# Shaping a minibinder against a Peptoniphilus DUF2513 protein

The target was a DUF2513 domain-containing protein from Peptoniphilus, and the sequence used may cover only one domain of it. The binding site combined a largely hydrophobic patch of strands and loop with a neighbouring stretch of polar and charged residues.

Target sequence: MIILKRDLDLIRDMLIKIEDLTPSKEVTLEDFLELSSDKDKLYYHLELIIDNNFISYKAMPCMGAKYNLFIIHRLTSQGHDYLDSVRDPGIYKETKSKIGSLVKSCSLAVFQATAESVIKSHLGI

Starting minibinder, 92 residues: DFQYVKAEAIKAMEQMIAKLAKKGDNASRIGILFLEINIDAMKEATEAEDLRKMIENVRNAFSEYAREVGPEFEEIFKDFLQELEELAKLLQ

Backbone model:
């Protein structure tokens, strides 16, 4: 594990769900509940996704609540590029293994670049 | 009166939820979810200044939300937003 609190599986699954749903509706936290019943975990990972500019969204401030209401409109081009690089389970698993063998932790940008390198290796380019 | 304002703000928000539920569209679903989150937060409020800020936040966010979904929603929200404004003034 690169970072004990960062759940790469959850990030990938959340991005897939956003890609699948936003053509027909705006996405909120409620759409991720089948991925995790832990709302704090979902909000933490949504904030990581926001920090990486993977989604276009609006926040409605909710003072006194632990988190804002986020209304997700779509994946950005950066979100699509990340998801495309890690979508395949084989590529994803190999990328996690490579990262774990070289460094203790990395950014999502480094993870994406590693996944892209793995993809190129399989294609012989 | 802190308890009076809290009870009246929650009541107004519950009545707005009922109006939004009758419309039943996606914009109404988002509005309902927002109001439910803020009702839960207001039930836990213990300080008048915190409650006042929560009411003002609901007003500001809903006013912005109404502008984005179209003028017909602004008319539905008009009396609601005015009531919240008057309730927030009682905590000053």
């Amino acid at each position: 594990m690169i970072i004990l609190k960062r759940d790469l599986d959850l990030i990938r699954d959340m991005l897939i769900k956003i890609e699948d749903l936003t053509p027909s509706k705006e996405v909120t936290l409620e759409d991720f509940l089948e991925l995790s019943s832990d709302k704090d975990k979902l909000y933490y990972h949504l904030e990581l996704i926001i920090d990486n500019n993977f989604i276009s969204y609006k926040a409605m401030p909710c003072m006194g609540a632990k988190y804002n209401l986020f209304i997700i409109h779509r994946l950005t081009s950066q979100g699509h590029d990340y998801l495309d690089s890690v979508r395949d389970p084989g590529i994803y698993k190999e990328t996690k293994s490579k990262i774990g063998s070289l460094v203790k932790s990395c950014s999502l940008a480094v993870f994406q670049a590693t996944a892209e390198s793995v993809i190129k290796s399989h294609l012989g380019i | 009166d802190f308890q009076y304002v809290k009870a009246e703000a929650i009541k107004a928000m519950e009545q707005m939820i009922a109006k939004l539920a009758k419309k039943g569209d996606n914009a109404s679903r988002i509005g309902i979810l927002f109001l439910e989150i803020n009702i839960d937060a207001m039930k836990e409020a213990t300080e008048a200044e915190d409650l006042r800020k929560m009411i003002e936040n609901v007003r500001n966010a809903f006013s912005e939300y109404a502008r984005e979904v179209g003028p017909e929603f602004e008319e539905i929200f008009k009396d609601f937003l005015q009531e919240l404004e008057e309730l927030a003034k009682l905590l000053q």

All structures and outcomes described here were predicted by computer, and none was measured.

The binder faced the target with helices 2 and 3. Each design was made from the best one so far, called the baseline, and compared with it. Mutations were carried forward only when a design came out ahead.

## The hydrophobic patch around target Met60

The first design carried p.Phe34Val in helix 2, where the phenylalanine had rested against target Met60, Cys62 and Leu69. Predicted affinity decreased sharply, and the binder could no longer be placed reliably on the target. Valine was probably too short to cover the surface that the ring had spanned.

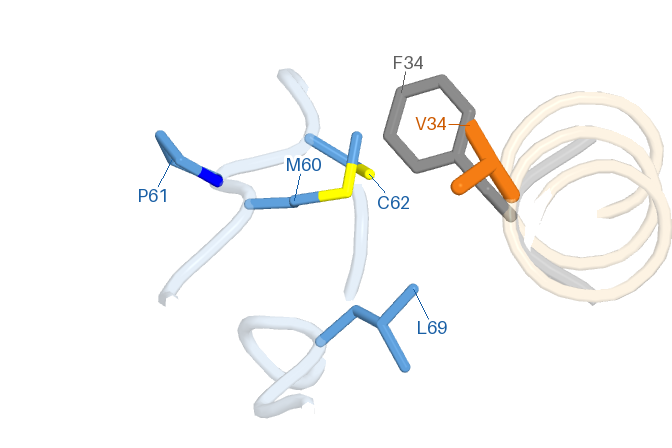
The p.Phe34Val mutation, with the old side chain in gray, the new one in orange and target Met60, Pro61, Cys62 and Leu69 in blue. Throughout, dashed lines are the polar contacts of just the one model drawn; only those that persist from model to model count as bonds in the text.

In helix 3, p.Ala61Val replaced an alanine that only grazed target Met60. This design came out ahead in the prediction and became the baseline. The valine lay against target Met60 and Pro61, and this fuller hydrophobic contact likely outweighed the loss of the one between binder Phe34 and target Leu69.

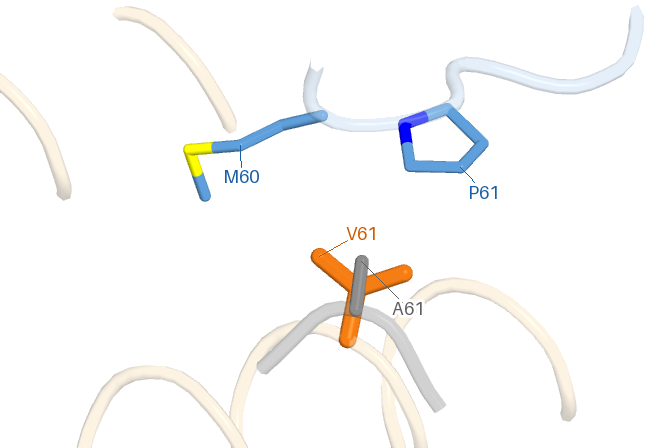
The p.Ala61Val mutation beside target Met60 and Pro61.

Next, p.Phe34Tyr added a hydroxyl to the ring that touched target Met60 and Cys62. Predicted binding was essentially unchanged, so the baseline kept phenylalanine. Tyrosine held those contacts, reached target Pro61 and Leu69, and hydrogen bonded to the Pro61 backbone, while binder Leu33 lost touch with target Leu69. A new hydrogen bond may gain little when its partners must first give up water.

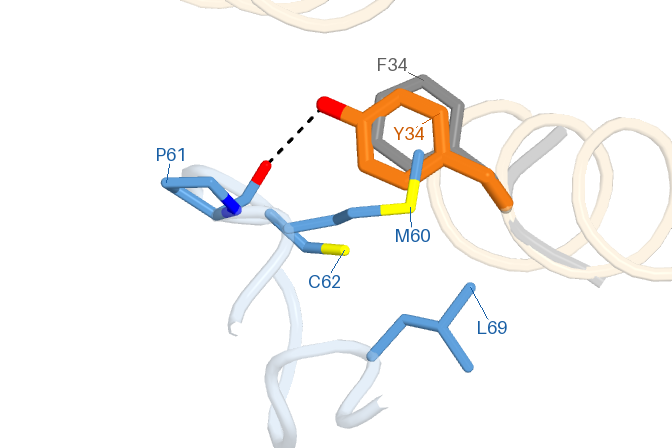
The p.Phe34Tyr mutation with target Met60, Pro61, Cys62 and Leu69.

## Across target Ile71 and the Pro61 loop

One design combined p.Ile30Trp in helix 2 with p.Asn57Val and p.Tyr65Val in helix 3. Binder Ile30 had touched target Glu26 and Ile71, and binder Tyr65 had met target Met60. Binder Asn57 had lain against target Met63 and hydrogen bonded to the backbone of target Pro61. The design scored far below the baseline and gave no dependable binding geometry. Crowding by tryptophan, loss of the amide and loss of the tyrosine ring were all plausible causes.

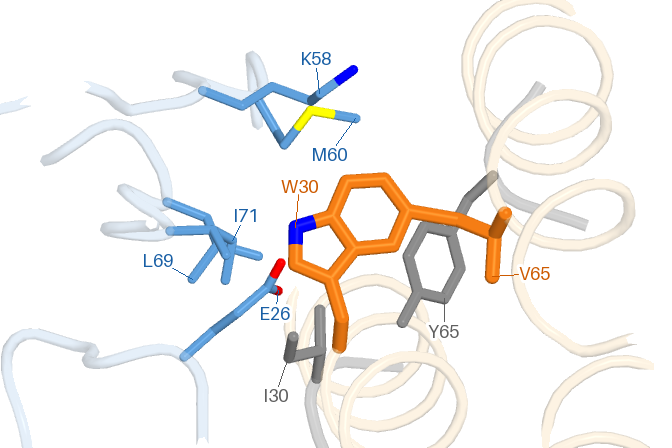
The p.Ile30Trp and p.Tyr65Val mutations among target Glu26, Lys58, Met60, Leu69 and Ile71.

Another joined p.Ile30Val, p.Leu33Ile and p.Asn57Val. Besides the binder's contacts at positions 30 and 57, this involved its Leu33, which had sat against target Thr28, Glu30 and Leu69. Predicted binding was greatly reduced, and the arrangement of the complex was uncertain. Valine could not supply the asparagine's side-chain hydrogen bond, although the two aliphatic swaps may also have mattered.

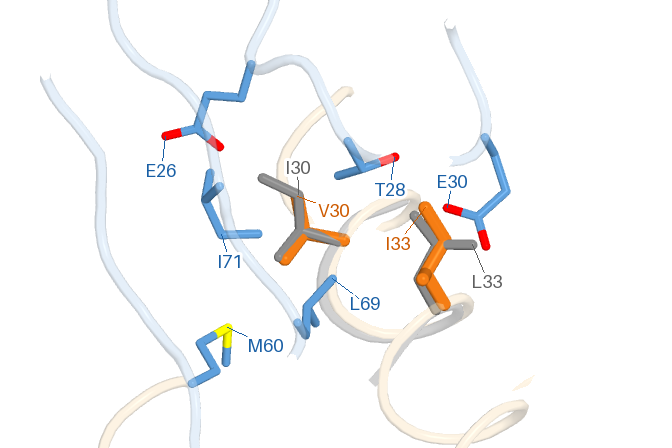
The p.Ile30Val and p.Leu33Ile mutations near target Glu26, Thr28, Glu30, Leu69 and Ile71.

The mutations p.Ile30Pro, p.Ile37Thr and p.Lys53Gly came together. On the target, the first site had contacted Glu26 and Ile71, the second Cys62 and Leu69, and the third Met63. The design came out far behind in the prediction. Of those target partners, proline retained only Ile71, threonine only Cys62, and glycine hardly reached Met63. Binder Arg29 also lost a hydrogen bond to target Thr28, and binder Ala41 and Met54 parted from target Gly64 and Met63, respectively. Proline and glycine both tend to destabilize helices, which may have compounded the thinner packing.

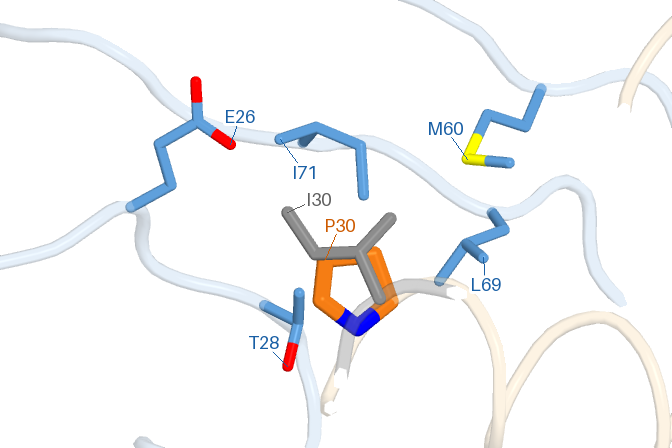
The p.Ile30Pro mutation with target Glu26, Thr28, Met60, Leu69 and Ile71.

With p.Val61Ile, the side chain resting on target Met60 and Pro61 grew by one carbon. Predicted affinity decreased. Isoleucine touched the same residues, while binder Ile30 lost contact with target Glu26. A small shift of the binder was possible, but the local contacts did not explain the result.

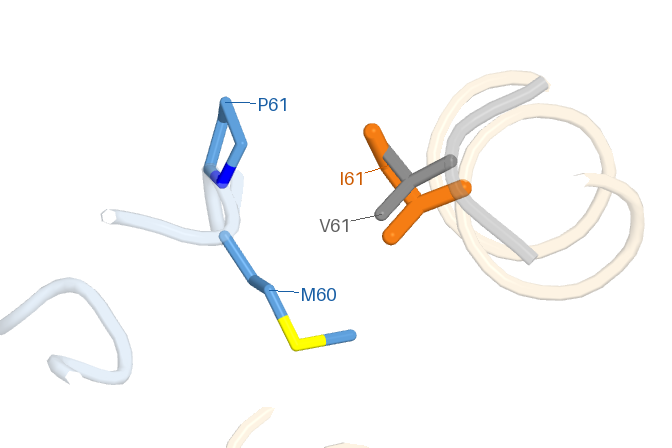
The p.Val61Ile mutation beside target Met60 and Pro61.

A design with p.Ile30Leu, p.Asn57Ala and p.Tyr65Thr returned to the residues that had met target Glu26 and Ile71, Pro61 and Met63, and Met60, respectively. The combination was expected to hurt binding badly, and no trustworthy complex emerged. As in the earlier designs lacking binder Asn57, its hydrogen bond was a likely casualty, but binder Ile30 had changed each time too.

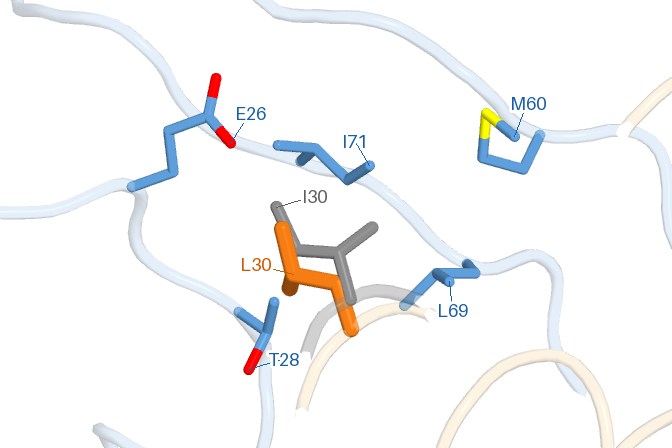
The p.Ile30Leu mutation among target Glu26, Thr28, Met60, Leu69 and Ile71.

## Binder position 34 and the helices around it

The p.Phe34Tyr mutation reappeared alongside p.Phe77Val and p.Phe80Asn. Binder Phe34 had touched target Met60 and Cys62, whereas the other two phenylalanines, in helix 4, had made no consistent target contact. Predicted binding was improved, and all three mutations entered the baseline.

Tyrosine again added target Pro61 and Leu69 and bonded to the Pro61 backbone. The hydrogen bond to the backbone of target Glu26 passed from binder Arg29 to binder Asn26. Binder Ile30 traded target Glu26 for Thr28, and binder Tyr65 reached target Ile71. Since tyrosine alone had been neutral, the helix 4 changes probably contributed, perhaps by altering how the helices settled together, though their separate roles were unknown.

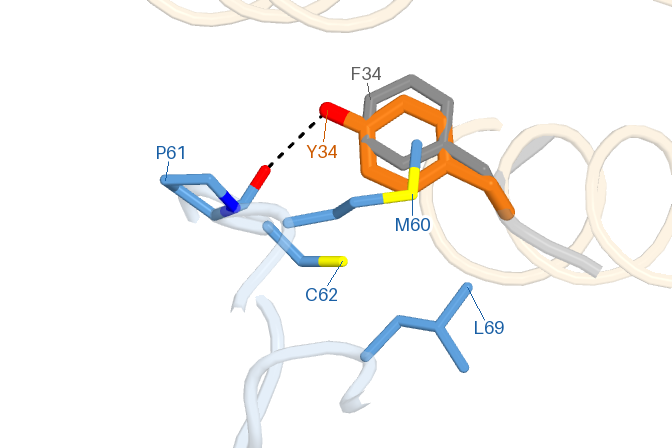
The p.Phe34Tyr mutation facing target Met60, Pro61, Cys62 and Leu69.

Then came p.Tyr34Met, p.Met54Arg and p.Asn57Trp. The tyrosine had covered the hydrophobic patch, the methionine and asparagine had touched target Met63, and both tyrosine and asparagine had bonded to the backbone of target Pro61. Predicted affinity decreased steeply, leaving the binder without a well-defined position. Disrupting those bonds and putting a charge beside target Met63 could each have played a part.

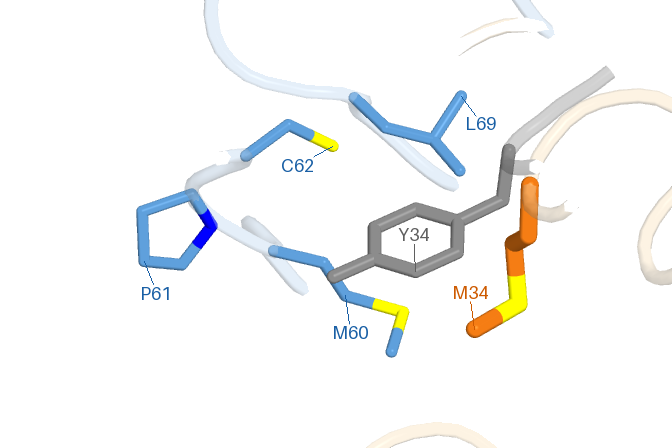
The p.Tyr34Met mutation with target Met60, Pro61, Cys62 and Leu69.

## The polar rim from target Lys25 to Asp31

The set p.Asn26Tyr, p.Tyr34Ala and p.Glu68Ile spanned the interface. Binder Asn26, in helix 2, had touched target Lys25 and bonded to the backbone of target Glu26. Binder Tyr34 had occupied the hydrophobic patch, and binder Glu68, in helix 3, had formed a salt bridge with target Lys58. This design scored far below the baseline, with no credible placement on the target. Removing a polar anchor, an aromatic ring and a charge pair at once was probably too much.

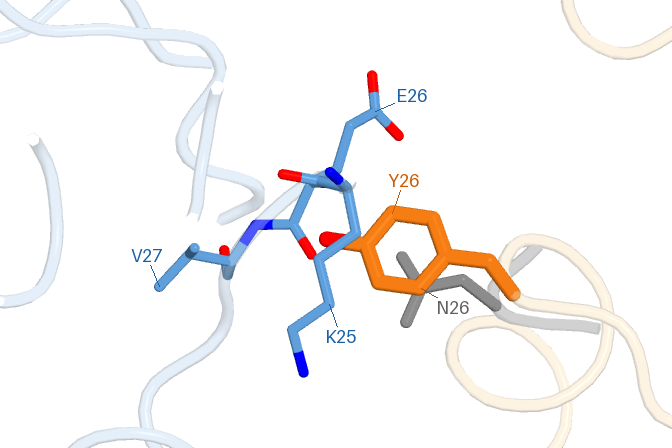
The p.Asn26Tyr mutation, laid onto the earlier design's pose, near target Lys25, Glu26 and Val27.

In helix 2, p.Leu33Gln replaced a leucine lying against target Glu30 and Leu69. Predicted affinity increased, making this the baseline. Glutamine stayed against target Glu30 and hydrogen bonded to target Thr28, although binder Ala41 lost contact with target Gly64. An amide seemed to suit this polar border better than a hydrocarbon did.

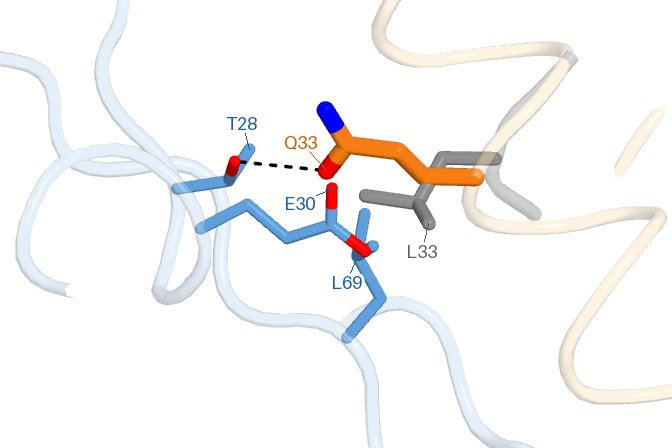
The p.Leu33Gln mutation with target Thr28, Glu30 and Leu69.

The reverse mutation, p.Gln33Leu, was combined with p.Lys53Glu and p.Ile76Leu. The glutamine had bonded to target Thr28, the lysine had touched target Met63, and the helix 4 isoleucine had lacked a regular target partner. The design came out behind in the prediction. Leucine touched target Glu30, glutamate still met target Met63, and binder Ala41 regained target Gly64. Losing the bond to target Thr28 was a likely cause, given the preceding design, though the other mutations may have contributed.

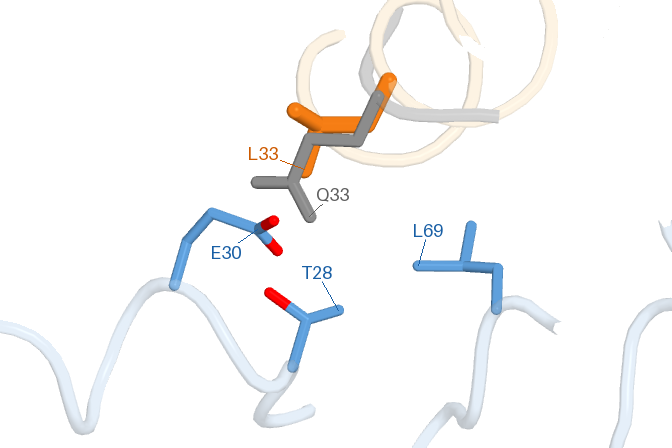
The p.Gln33Leu mutation beside target Thr28, Glu30 and Leu69.

Along helix 2, p.Asn26Lys, p.Tyr34Asn and p.Asn38Ile changed the residues bonded to the backbones of target Glu26 and Pro61, plus an asparagine touching target Cys62. Predicted binding was severely reduced, and the model could not settle on a reliable complex. The missing ring may have mattered, as may repulsion between the new lysine and target Lys25.

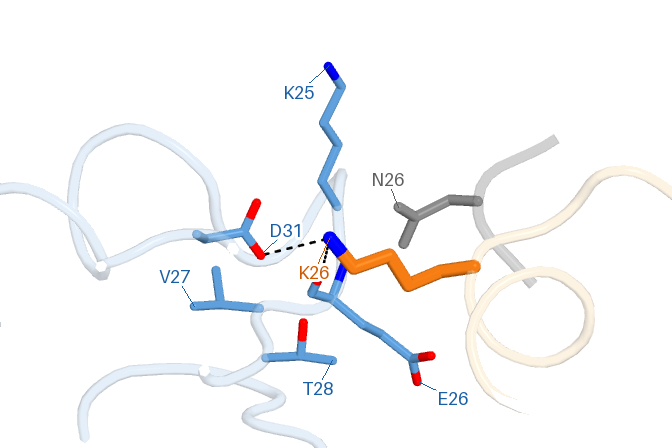
The p.Asn26Lys mutation near target Lys25, Glu26, Val27, Thr28 and Asp31.

On its own, p.Asn26Tyr replaced the amide that had met target Lys25 and the backbone of target Glu26. The mutation was expected to hurt binding. Tyrosine still touched target Lys25 but lacked the backbone bond, and binder Arg29 lost a salt bridge with target Asp31. The compact asparagine apparently fitted this polar network better.

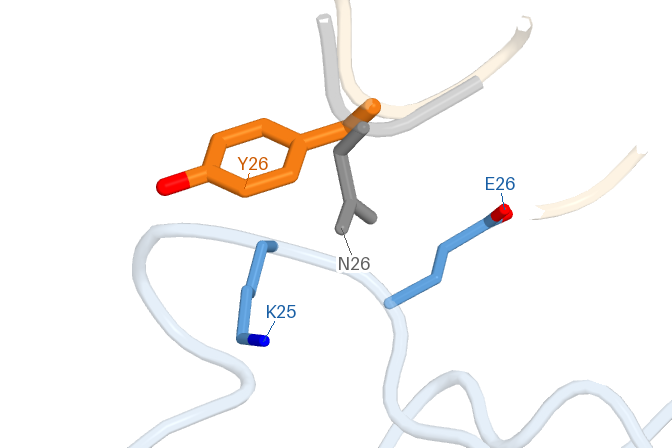
The p.Asn26Tyr mutation beside target Lys25 and Glu26.

## Packing beside the target's strands

With p.Ile30Met, a flexible chain replaced the branched one that had touched target Glu26, Thr28 and Ile71. The design scored below the baseline. Methionine kept target Thr28 and Ile71 but not Glu26, and binder Asn26 lost both its contact with target Lys25 and its backbone hydrogen bond. Isoleucine's shape may have helped seat this end of helix 2.

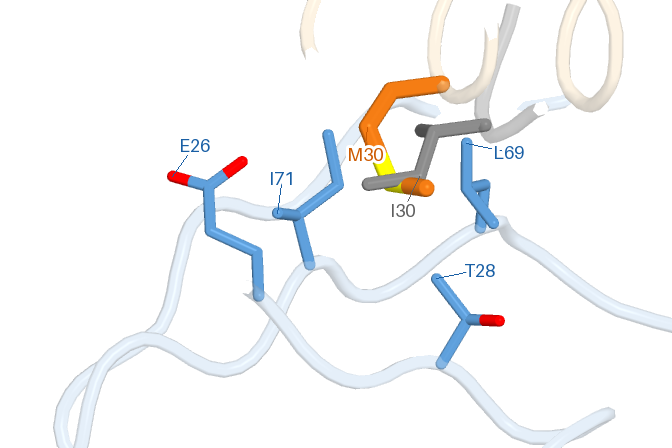
The p.Ile30Met mutation with target Glu26, Thr28, Leu69 and Ile71.

In helix 3, p.Val61Trp put a large ring where valine had touched target Met60 and Pro61. Predicted binding was about the same, and valine stayed. Tryptophan contacted only target Pro61. Because the smaller isoleucine had fallen behind, size alone could not explain this position's preferences.

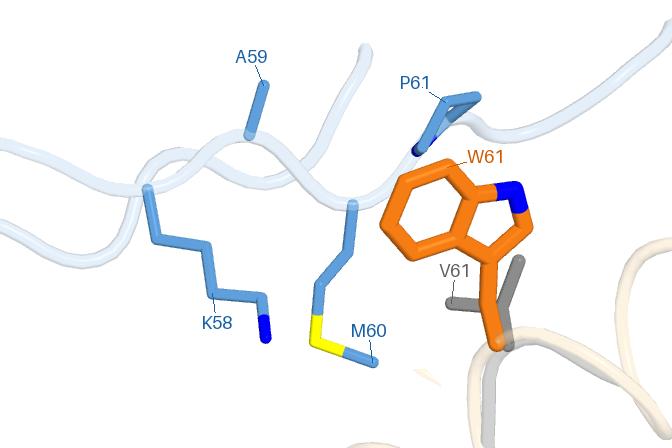
The p.Val61Trp mutation near target Lys58, Ala59, Met60 and Pro61.

## The whole interface

The best design carried p.Leu33Gln, p.Phe34Tyr, p.Ala61Val, p.Phe77Val and p.Phe80Asn, and it came out far ahead of the start in the prediction.

Its sequence: DFQYVKAEAIKAMEQMIAKLAKKGDNASRIGIQYLEINIDAMKEATEAEDLRKMIENVRNVFSEYAREVGPEFEEIVKDNLQELEELAKLLQ

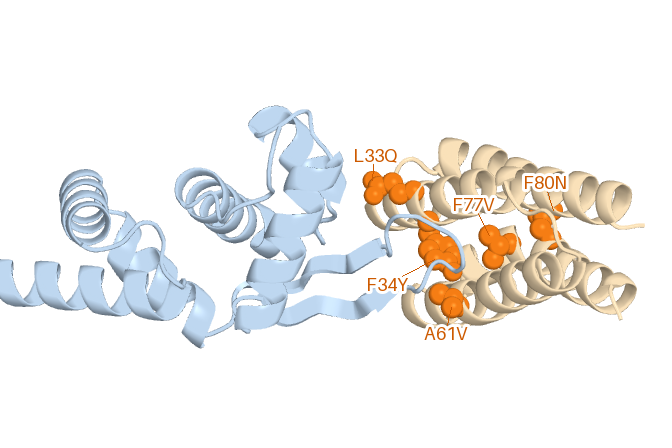
The final complex, with the target in pale blue, the binder in pale orange and side chains that differ from the start as orange spheres.

Over the target's hydrophobic patch, the predictions favored an aromatic ring at binder position 34, where phenylalanine and tyrosine did about equally well. At binder position 61 they favored valine over alanine or isoleucine, while tolerating tryptophan. Toward the polar rim, they preferred Ile30 between the hydrogen-bonding amides Asn26 and Gln33 on the binder. Binder Asn57 at the target loop, Tyr65 on the strands, and Glu64 and Glu68 opposite target Lys58 also formed part of the modelled interface, although none was tested alone. Changes in helix 4 suggested that residues outside the interface mattered too.

The predictions argued against shrinking binder position 34 to valine, placing methionine at 30, or exchanging the rim amides for more hydrophobic side chains. On the weaker evidence of combined mutations, they also discouraged removing binder Asn57 or putting proline and glycine into the binding helices.